The starting design is an 82-residue helical minibinder that lays its first and third helices against a mostly loop-built surface of the target, a cupin domain-containing protein from Streptomyces. All structures and effects here are judged from a computer model of the interface, and none is measured in the laboratory.

Target sequence: MGNLFDVAQHLVDLAAAQQHQVIDDLGVDVTGIEGASGARAVSSLGVTMGVDQLVLQPGSAFPPHIHEGDHLLYVLSGAGSVHIDGVDHLLRAGQSVFIPAVYEHGLRGPQEGGPLKIISFSTPHHPVDSAHRMTVIRTEQE

Starting binder: DEDEEDEEEDEAITRSLIKTFFKLERELRKSPKKNDKKLERQFRKLLRKVKREIKKAKSKYAKRALRRLKRFVRRALRRFRR

On the binder's helix 1, F22 rests against target I66, H67, E68 and V102, while R26 and R29 form salt bridges with target E68 and D25. On helix 3, R64 hydrogen-bonds to target Y103, and R68 pairs with target D85 while lying against V102 and Y103. Binder F72 meets target I66 and I137, and binder R75 hydrogen-bonds to the backbone of target R138. All mutations are in the binder, and each round builds on the current lead, the best design so far.

Round 1. What happens with A65Q, R71K, F72H and A76K, all on helix 3? A65 only grazes target V102, F72 lies against target I66 and I137, and R71 and A76 have no stable partner.

Result: The modelled interaction gets much stronger, and this design becomes the current lead. Q65 hydrogen-bonds to the backbone of target A101. H72 gives up I137 but keeps I66 and bonds to the V102 backbone, while neither lysine finds a steady partner. Elsewhere, binder I18 settles on target A101 and binder Y61 on target P100, as binder R68 leaves V102. Satisfying the loop's exposed backbone with polar side chains probably helps, though no mutation is tested alone.

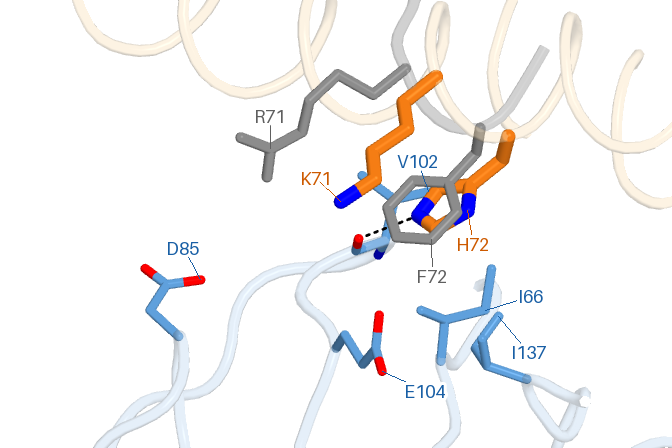
F72H and R71K with target I66, D85, V102, E104 and I137, showing old side chains in gray, new ones in orange and target residues in blue. Dashes in these pictures mark polar contacts in a single prediction; only those that persist from model to model count as bonds in the text.

Round 2. How does the lead respond to F22K and R68I? F22 sits against target I66, H67, E68 and V102, and R68 pairs with target D85 and leans on Y103.

Result: The variant underperforms badly in silico, and the model cannot place it reliably. Burying a charge where a ring was, and removing D85's partner, are both plausible causes.

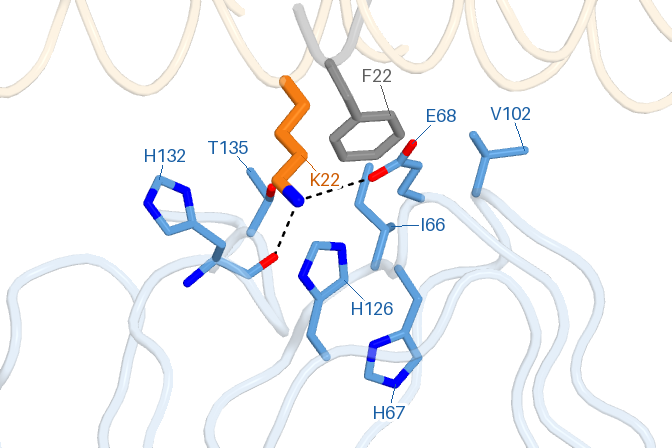
F22K with target I66, H67, E68 and V102.

Round 3. What do I18D and R29M do on helix 1? I18 covers target A101 and V102. In the lead, R29 lies against target D25 and hydrogen-bonds to T135 and the A131 backbone.

Result: The modelled interaction gets much weaker, with no dependable binding geometry. Aspartate is likely a poor match for a nonpolar patch, and methionine cannot supply arginine's hydrogen bonds.

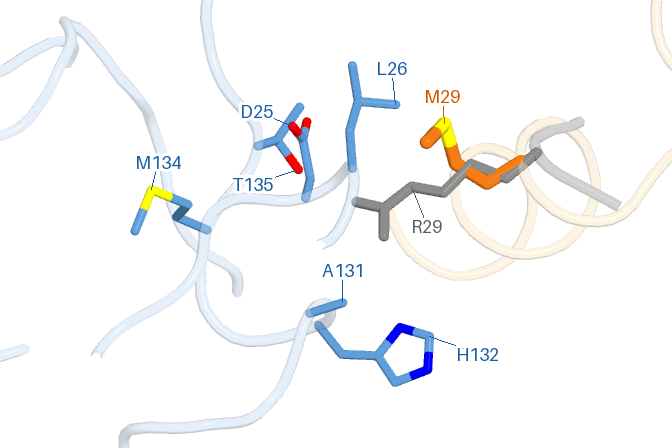
R29M with target D25, A131, H132 and T135.

Round 4. How do R26Q and L69E fare? R26 forms a salt bridge with target E68 and rests on H132, while L69 just brushes target V102.

Result: This pair underperforms the lead in silico. Q26 keeps H132 but loses the salt bridge, and E69 still brushes V102. The lost charge pair is a likely cost, and a carboxylate beside valine may add to it.

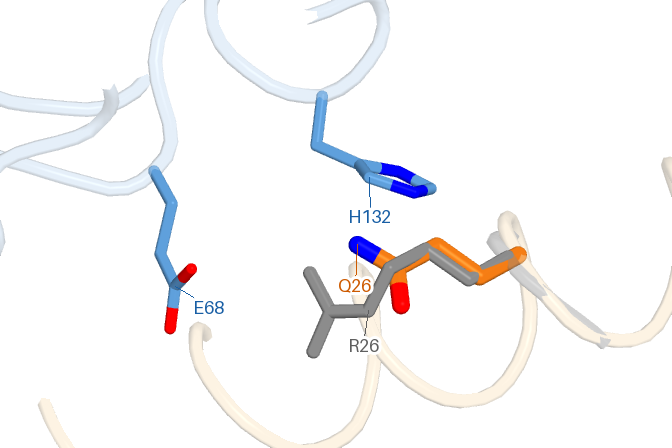
R26Q with target E68 and H132.

Round 5. What follows from R29K, R44K, Q65V and R79K? R29 engages target D25, A131 and T135, and Q65 bonds to the target's A101 backbone. R44, on helix 2, and R79 have no lasting contacts.

Result: The modelled interaction gets weaker. K29 only skims D25 and A131, V65 trades the hydrogen bond for contact with target Y103, and the other lysines stay unengaged. Positive charge alone may not suffice at position 29, where arginine's branched tip can donate hydrogen bonds in several directions.

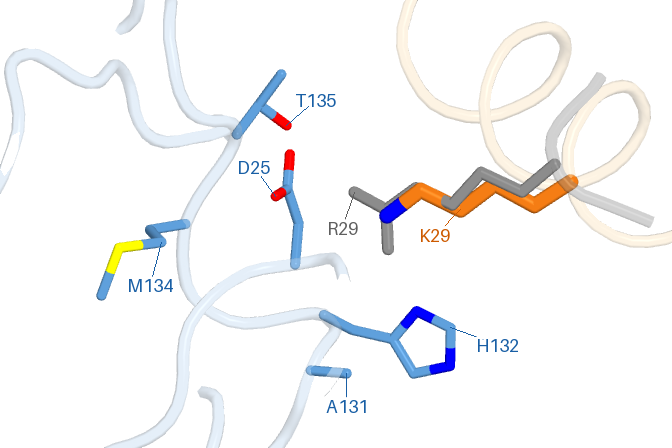
R29K with target D25, A131, H132 and T135.

Round 6. What is the effect of E25H with R29E? Binder E25 sits near the like charge of target D25, and R29 reaches target D25, A131 and T135.

Result: In silico, the design underperforms. H25 rests against T135, but E29 makes no steady contact. Any relief from removing one acid is probably outweighed by putting another in the arginine's place.

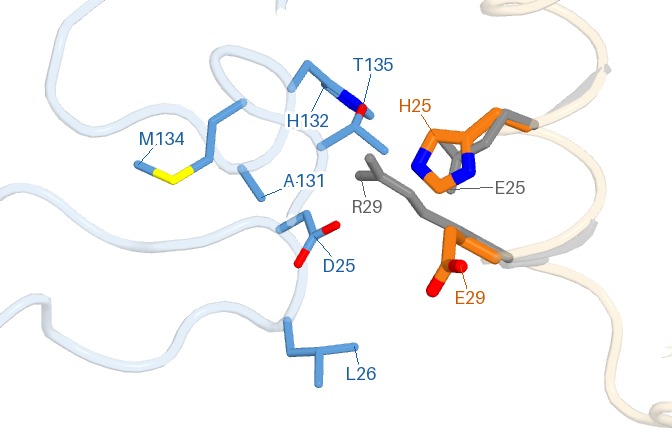
R29E and E25H with target D25, A131, H132 and T135.

Round 7. Where do F22Y and R29V take the design? F22 contacts target I66, H67, E68 and V102, and R29 bonds to target A131 and T135.

Result: The modelled interaction becomes far weaker, and no convincing complex emerges. Valine is short and cannot make the arginine's bonds, while tyrosine's hydroxyl may be hard to accommodate. The two effects cannot be separated.

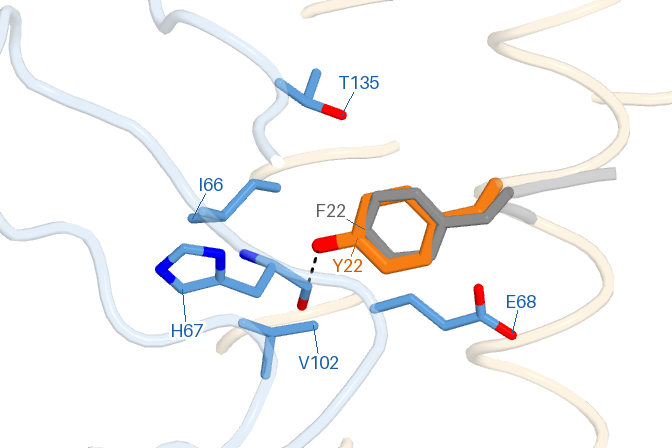
F22Y with target I66, H67, E68 and V102.

Round 8. What comes of R29N and Y61L? R29 spans target D25, A131 and T135, and Y61, on helix 3, lies on target P100.

Result: The lead outperforms this variant in silico. Neither new side chain holds on to the target. Asparagine probably lacks the reach, and leucine lacks the flat face that aromatic rings offer to proline.

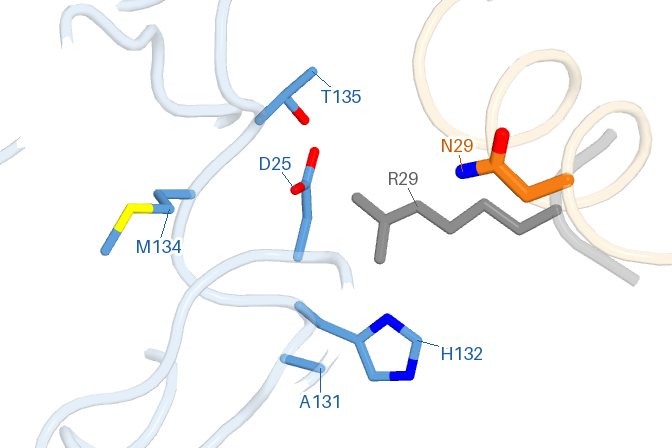
R29N with target D25, A131, H132 and T135.

Round 9. How do F22Y, R29K, R68N and L69V work together? F22 meets target residues 66 to 68 and V102, and R29 meets target D25, A131 and T135. R68 holds target D85 and Y103, and L69 grazes V102.

Result: The modelled interaction gets much weaker. Y22 keeps target H67 and E68 and bonds to the latter's backbone, but leaves I66 and V102. K29 scarcely reaches D25, N68 shifts to V102, and V69 still grazes it. Binder R64 takes over D85, while binder I18 loses target A101. The new polar contacts apparently cannot repay so many losses.

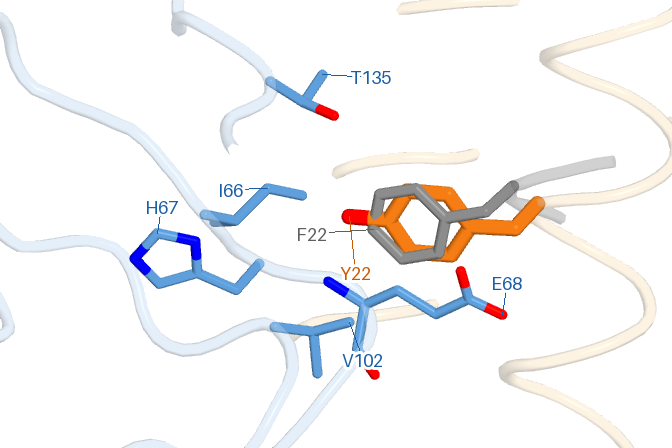
F22Y with target I66, H67, E68, V102 and T135.

Round 10. What about K19S, R68V, H72M and R75H? K19 is in slight contact with target E68, and R75 with target I137, R138 and E140. R68 holds target D85 and Y103, and H72 meets target I66 and the V102 backbone.

Result: This set underperforms by a wide margin in silico. S19 still brushes target E68, V68 only grazes V102, M72 keeps I66 without the hydrogen bond, and H75 disengages. Binder R64 picks up D85 and Y103, and binder R29 bonds to the target's D25 backbone, but binder I18 and F22 lose target A101 and V102, respectively. A looser hold on that loop is the likely problem.

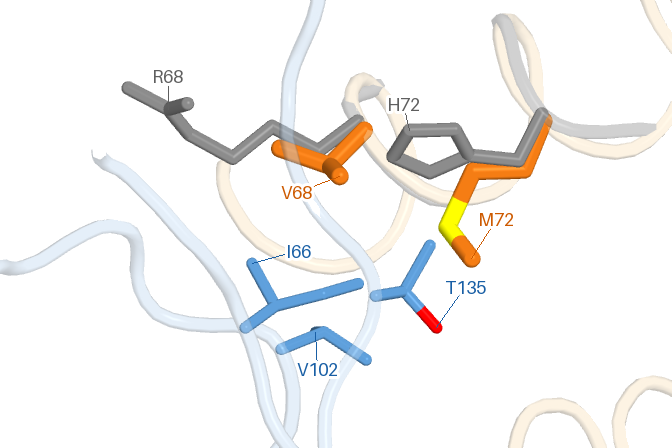
H72M and R68V with target I66, V102 and T135, the old binder laid onto the new pose.

Round 11. What do F22L, R29M, R64K and L69F bring? F22 lies against target residues 66 to 68 and V102, and R29 bonds to target A131 and T135. R64 and L69 lightly touch target Y103 and V102, respectively.

Result: The modelled interaction weakens sharply, and the binder's placement is uncertain. The first two mutations are the likelier causes, since they replace a broad ring and a hydrogen-bond donor that both have extensive contacts.

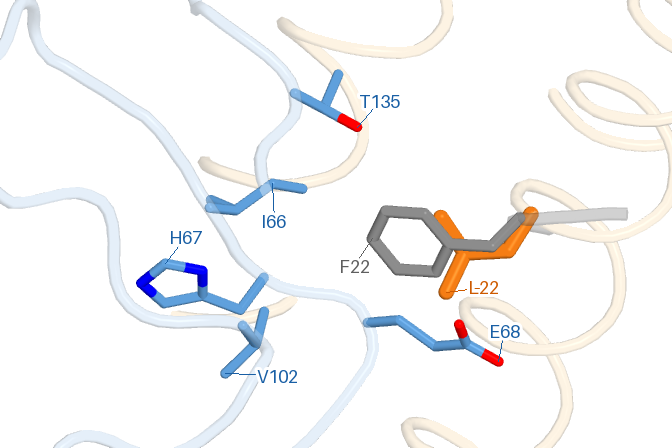
F22L with target I66, H67, E68 and V102.

Round 12. How does the design take Y61S and L69A? Y61 rests on target P100, and L69 grazes target V102.

Result: It underperforms in silico. Both smaller side chains lose contact, and binder I18 and Q65 also let go of target A101. The larger residues may help seat the binder along this whole loop.

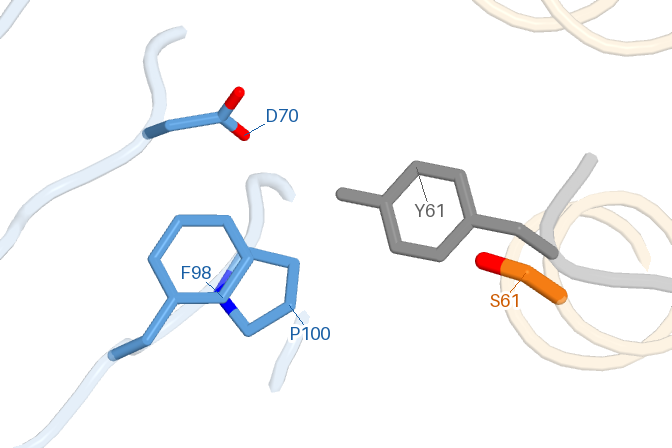
Y61S with target D70, F98 and P100.

Round 13. What happens with E11A on helix 1 and E53N on helix 2? Neither glutamate has a steady contact with the target.

Result: The modelled interaction gets stronger, so both mutations enter the current lead. A11 and N53 make no steady contact either, which leaves the gain unexplained by contacts. Less negative charge facing a target site with several acids is one possibility.

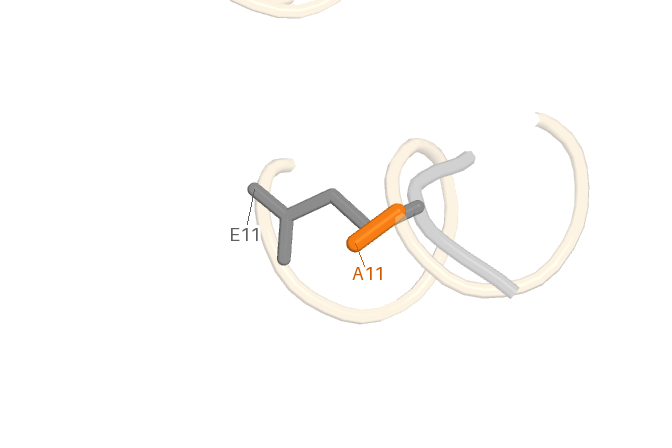
E11A, with no target residue close enough to be drawn.

Round 14. How do I18V, R26K, R68Y and K71Y compare? I18 covers target A101 and V102, R26 holds target E68 and H132, and R68 holds target D85 and Y103. In this lead, K71 forms a salt bridge with target E104.

Result: The variant falls far below the lead in silico. V18 keeps only V102, K26 merely skims H132, and Y71 skims E104. Y68 hydrogen-bonds to D85 and lies against V102 and Y103. Binder L69, H72 and R75 gain contacts with target V102, I137 and the R138 backbone, respectively, but these seem a poor exchange for the salt bridges.

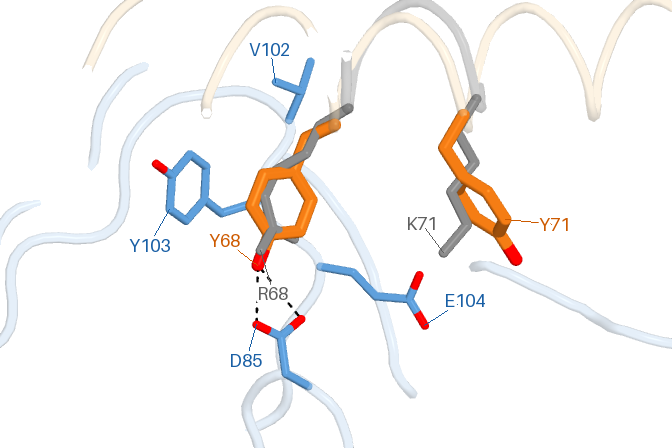
R68Y and K71Y with target D85, V102, Y103 and E104.

Round 15. What do F22H and Q65P change? F22 meets target I66, H67, E68 and V102, while Q65 bonds to the target's A101 backbone and now also leans on Y103.

Result: The modelled interaction is much weaker. H22 keeps I66 and E68 and bonds to target T135, but loses H67 and V102. P65 only brushes V102. Binder E25 comes to rest on T135, and binder K71 parts from target E104. The smaller, more polar ring probably fits less well, and proline may distort helix 3.

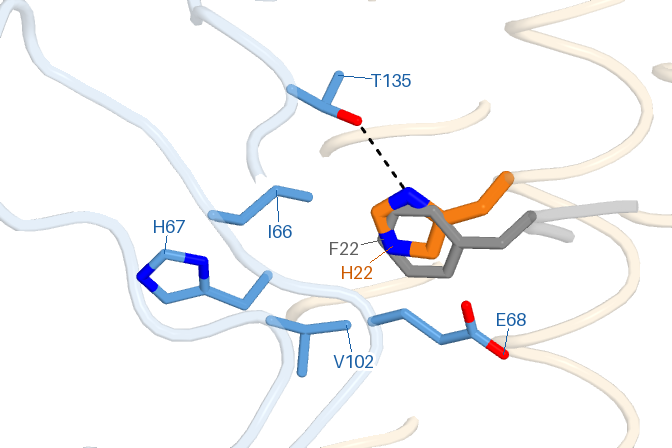
F22H with target I66, H67, E68, V102 and T135.

Round 16. What is the outcome of F22D, E25K, R29Q and R79K? F22 contacts target residues 66 to 68 and V102, binder E25 is near target D25, and R79 has no steady partner. R29 now lies against D25 and bonds to target H132 and the backbones of A131 and M134.

Result: The design underperforms heavily in silico and yields no trustworthy arrangement. Aspartate in place of the ring, close to target E68, is a likely cause, along with the loss of the arginine.

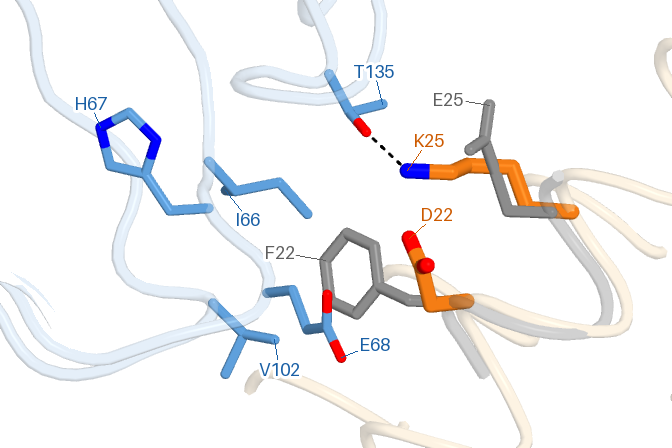
F22D and E25K with target I66, H67, E68, V102 and T135.

Round 17. How do I18L and R78E play out? I18 sits on target A101 and V102, and R78, on helix 3, has no stable contact.

Result: The modelled interaction gets weaker. L18 keeps V102 but loses A101, and E78 lands near target E140. Altered side-chain branching, charge repulsion or both could be responsible.

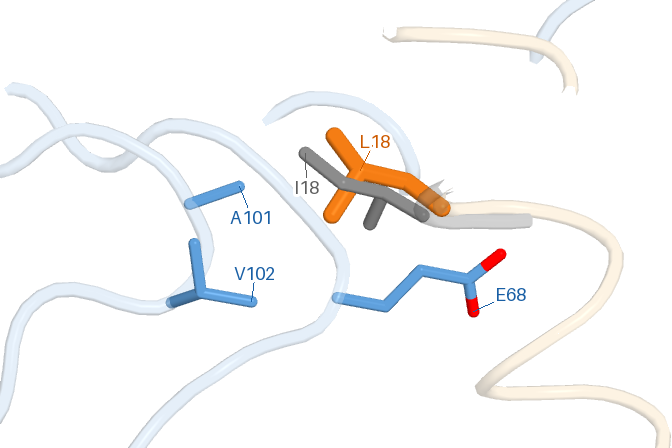
I18L with target E68, A101 and V102.

Round 18. What follows from I18H and R68F? I18 touches target A101 and V102, and R68 pairs with target D85 and rests on Y103.

Result: In silico, this pair underperforms by a large margin. H18 keeps only V102, F68 lies against V102 and Y103 with no bond to D85, and binder Q65 loses its bond to A101. Aromatic contact seems unable to replace the charge pair, though the histidine may share the cost.

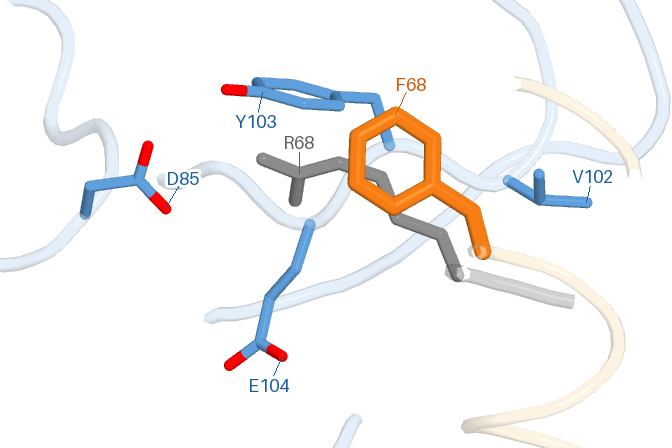
R68F with target D85, V102, Y103 and E104.

Round 19. What do Y61F and R64E do? Y61 lies on target P100, and R64 lightly touches target Y103.

Result: This design outperforms the lead in silico and replaces it. F61 still lies on P100, and E64 still brushes Y103. The ring appears sufficient without its hydroxyl, but the contacts do not explain the gain or assign it to either mutation.

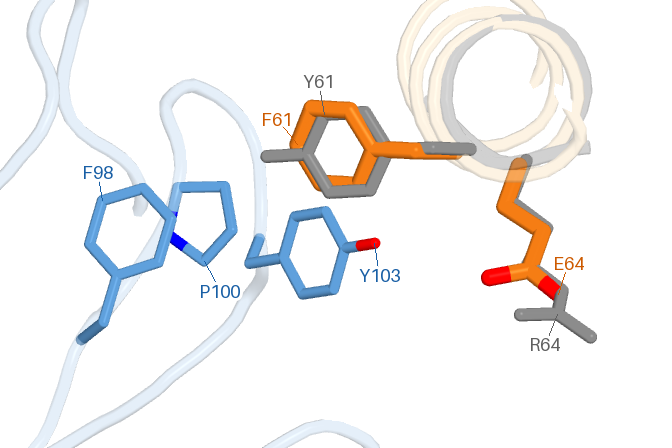
Y61F and R64E with target F98, P100 and Y103.

The round 19 design is the best overall. It carries E11A, E53N, Y61F, R64E, A65Q, R71K, F72H and A76K, and its confidently modelled interaction is far stronger than that of the starting design.

Final binder: DEDEEDEEEDAAITRSLIKTFFKLERELRKSPKKNDKKLERQFRKLLRKVKRNIKKAKSKFAKEQLRRLKKHVRRKLRRFRR

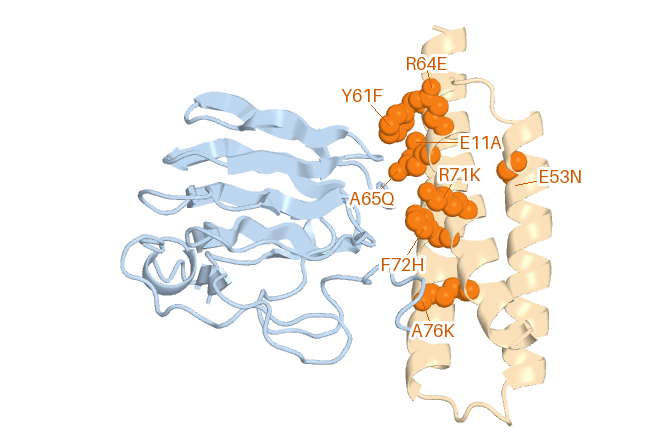
The whole final complex, with the target in pale blue, the binder in pale orange and side chains that differ from the start as orange spheres.

Because mutations always came in groups, each position's preference is an inference. On helix 1, the predictions favor phenylalanine at 22 against target I66, H67, E68 and V102, and isoleucine at 18 over target A101 and V102. They favor arginine at 26 to pair with target E68, and at 29 to hydrogen-bond around target D25, A131 and H132.

On helix 3, they favor an aromatic ring at 61 on target P100, with glutamine at 65 and histidine at 72 bonding to the target's A101 and V102 backbone. Arginine at 68 suits target D85 and Y103, and lysine at 71 can pair with target E104.

The predictions argue against replacing binder F22 or I18, even with close relatives, and against trading the arginines at 26, 29 and 68 for neutral residues, or those at 26 and 29 for lysine. They also discourage nonaromatic residues at 61, proline within helix 3, and new acids facing the target's own.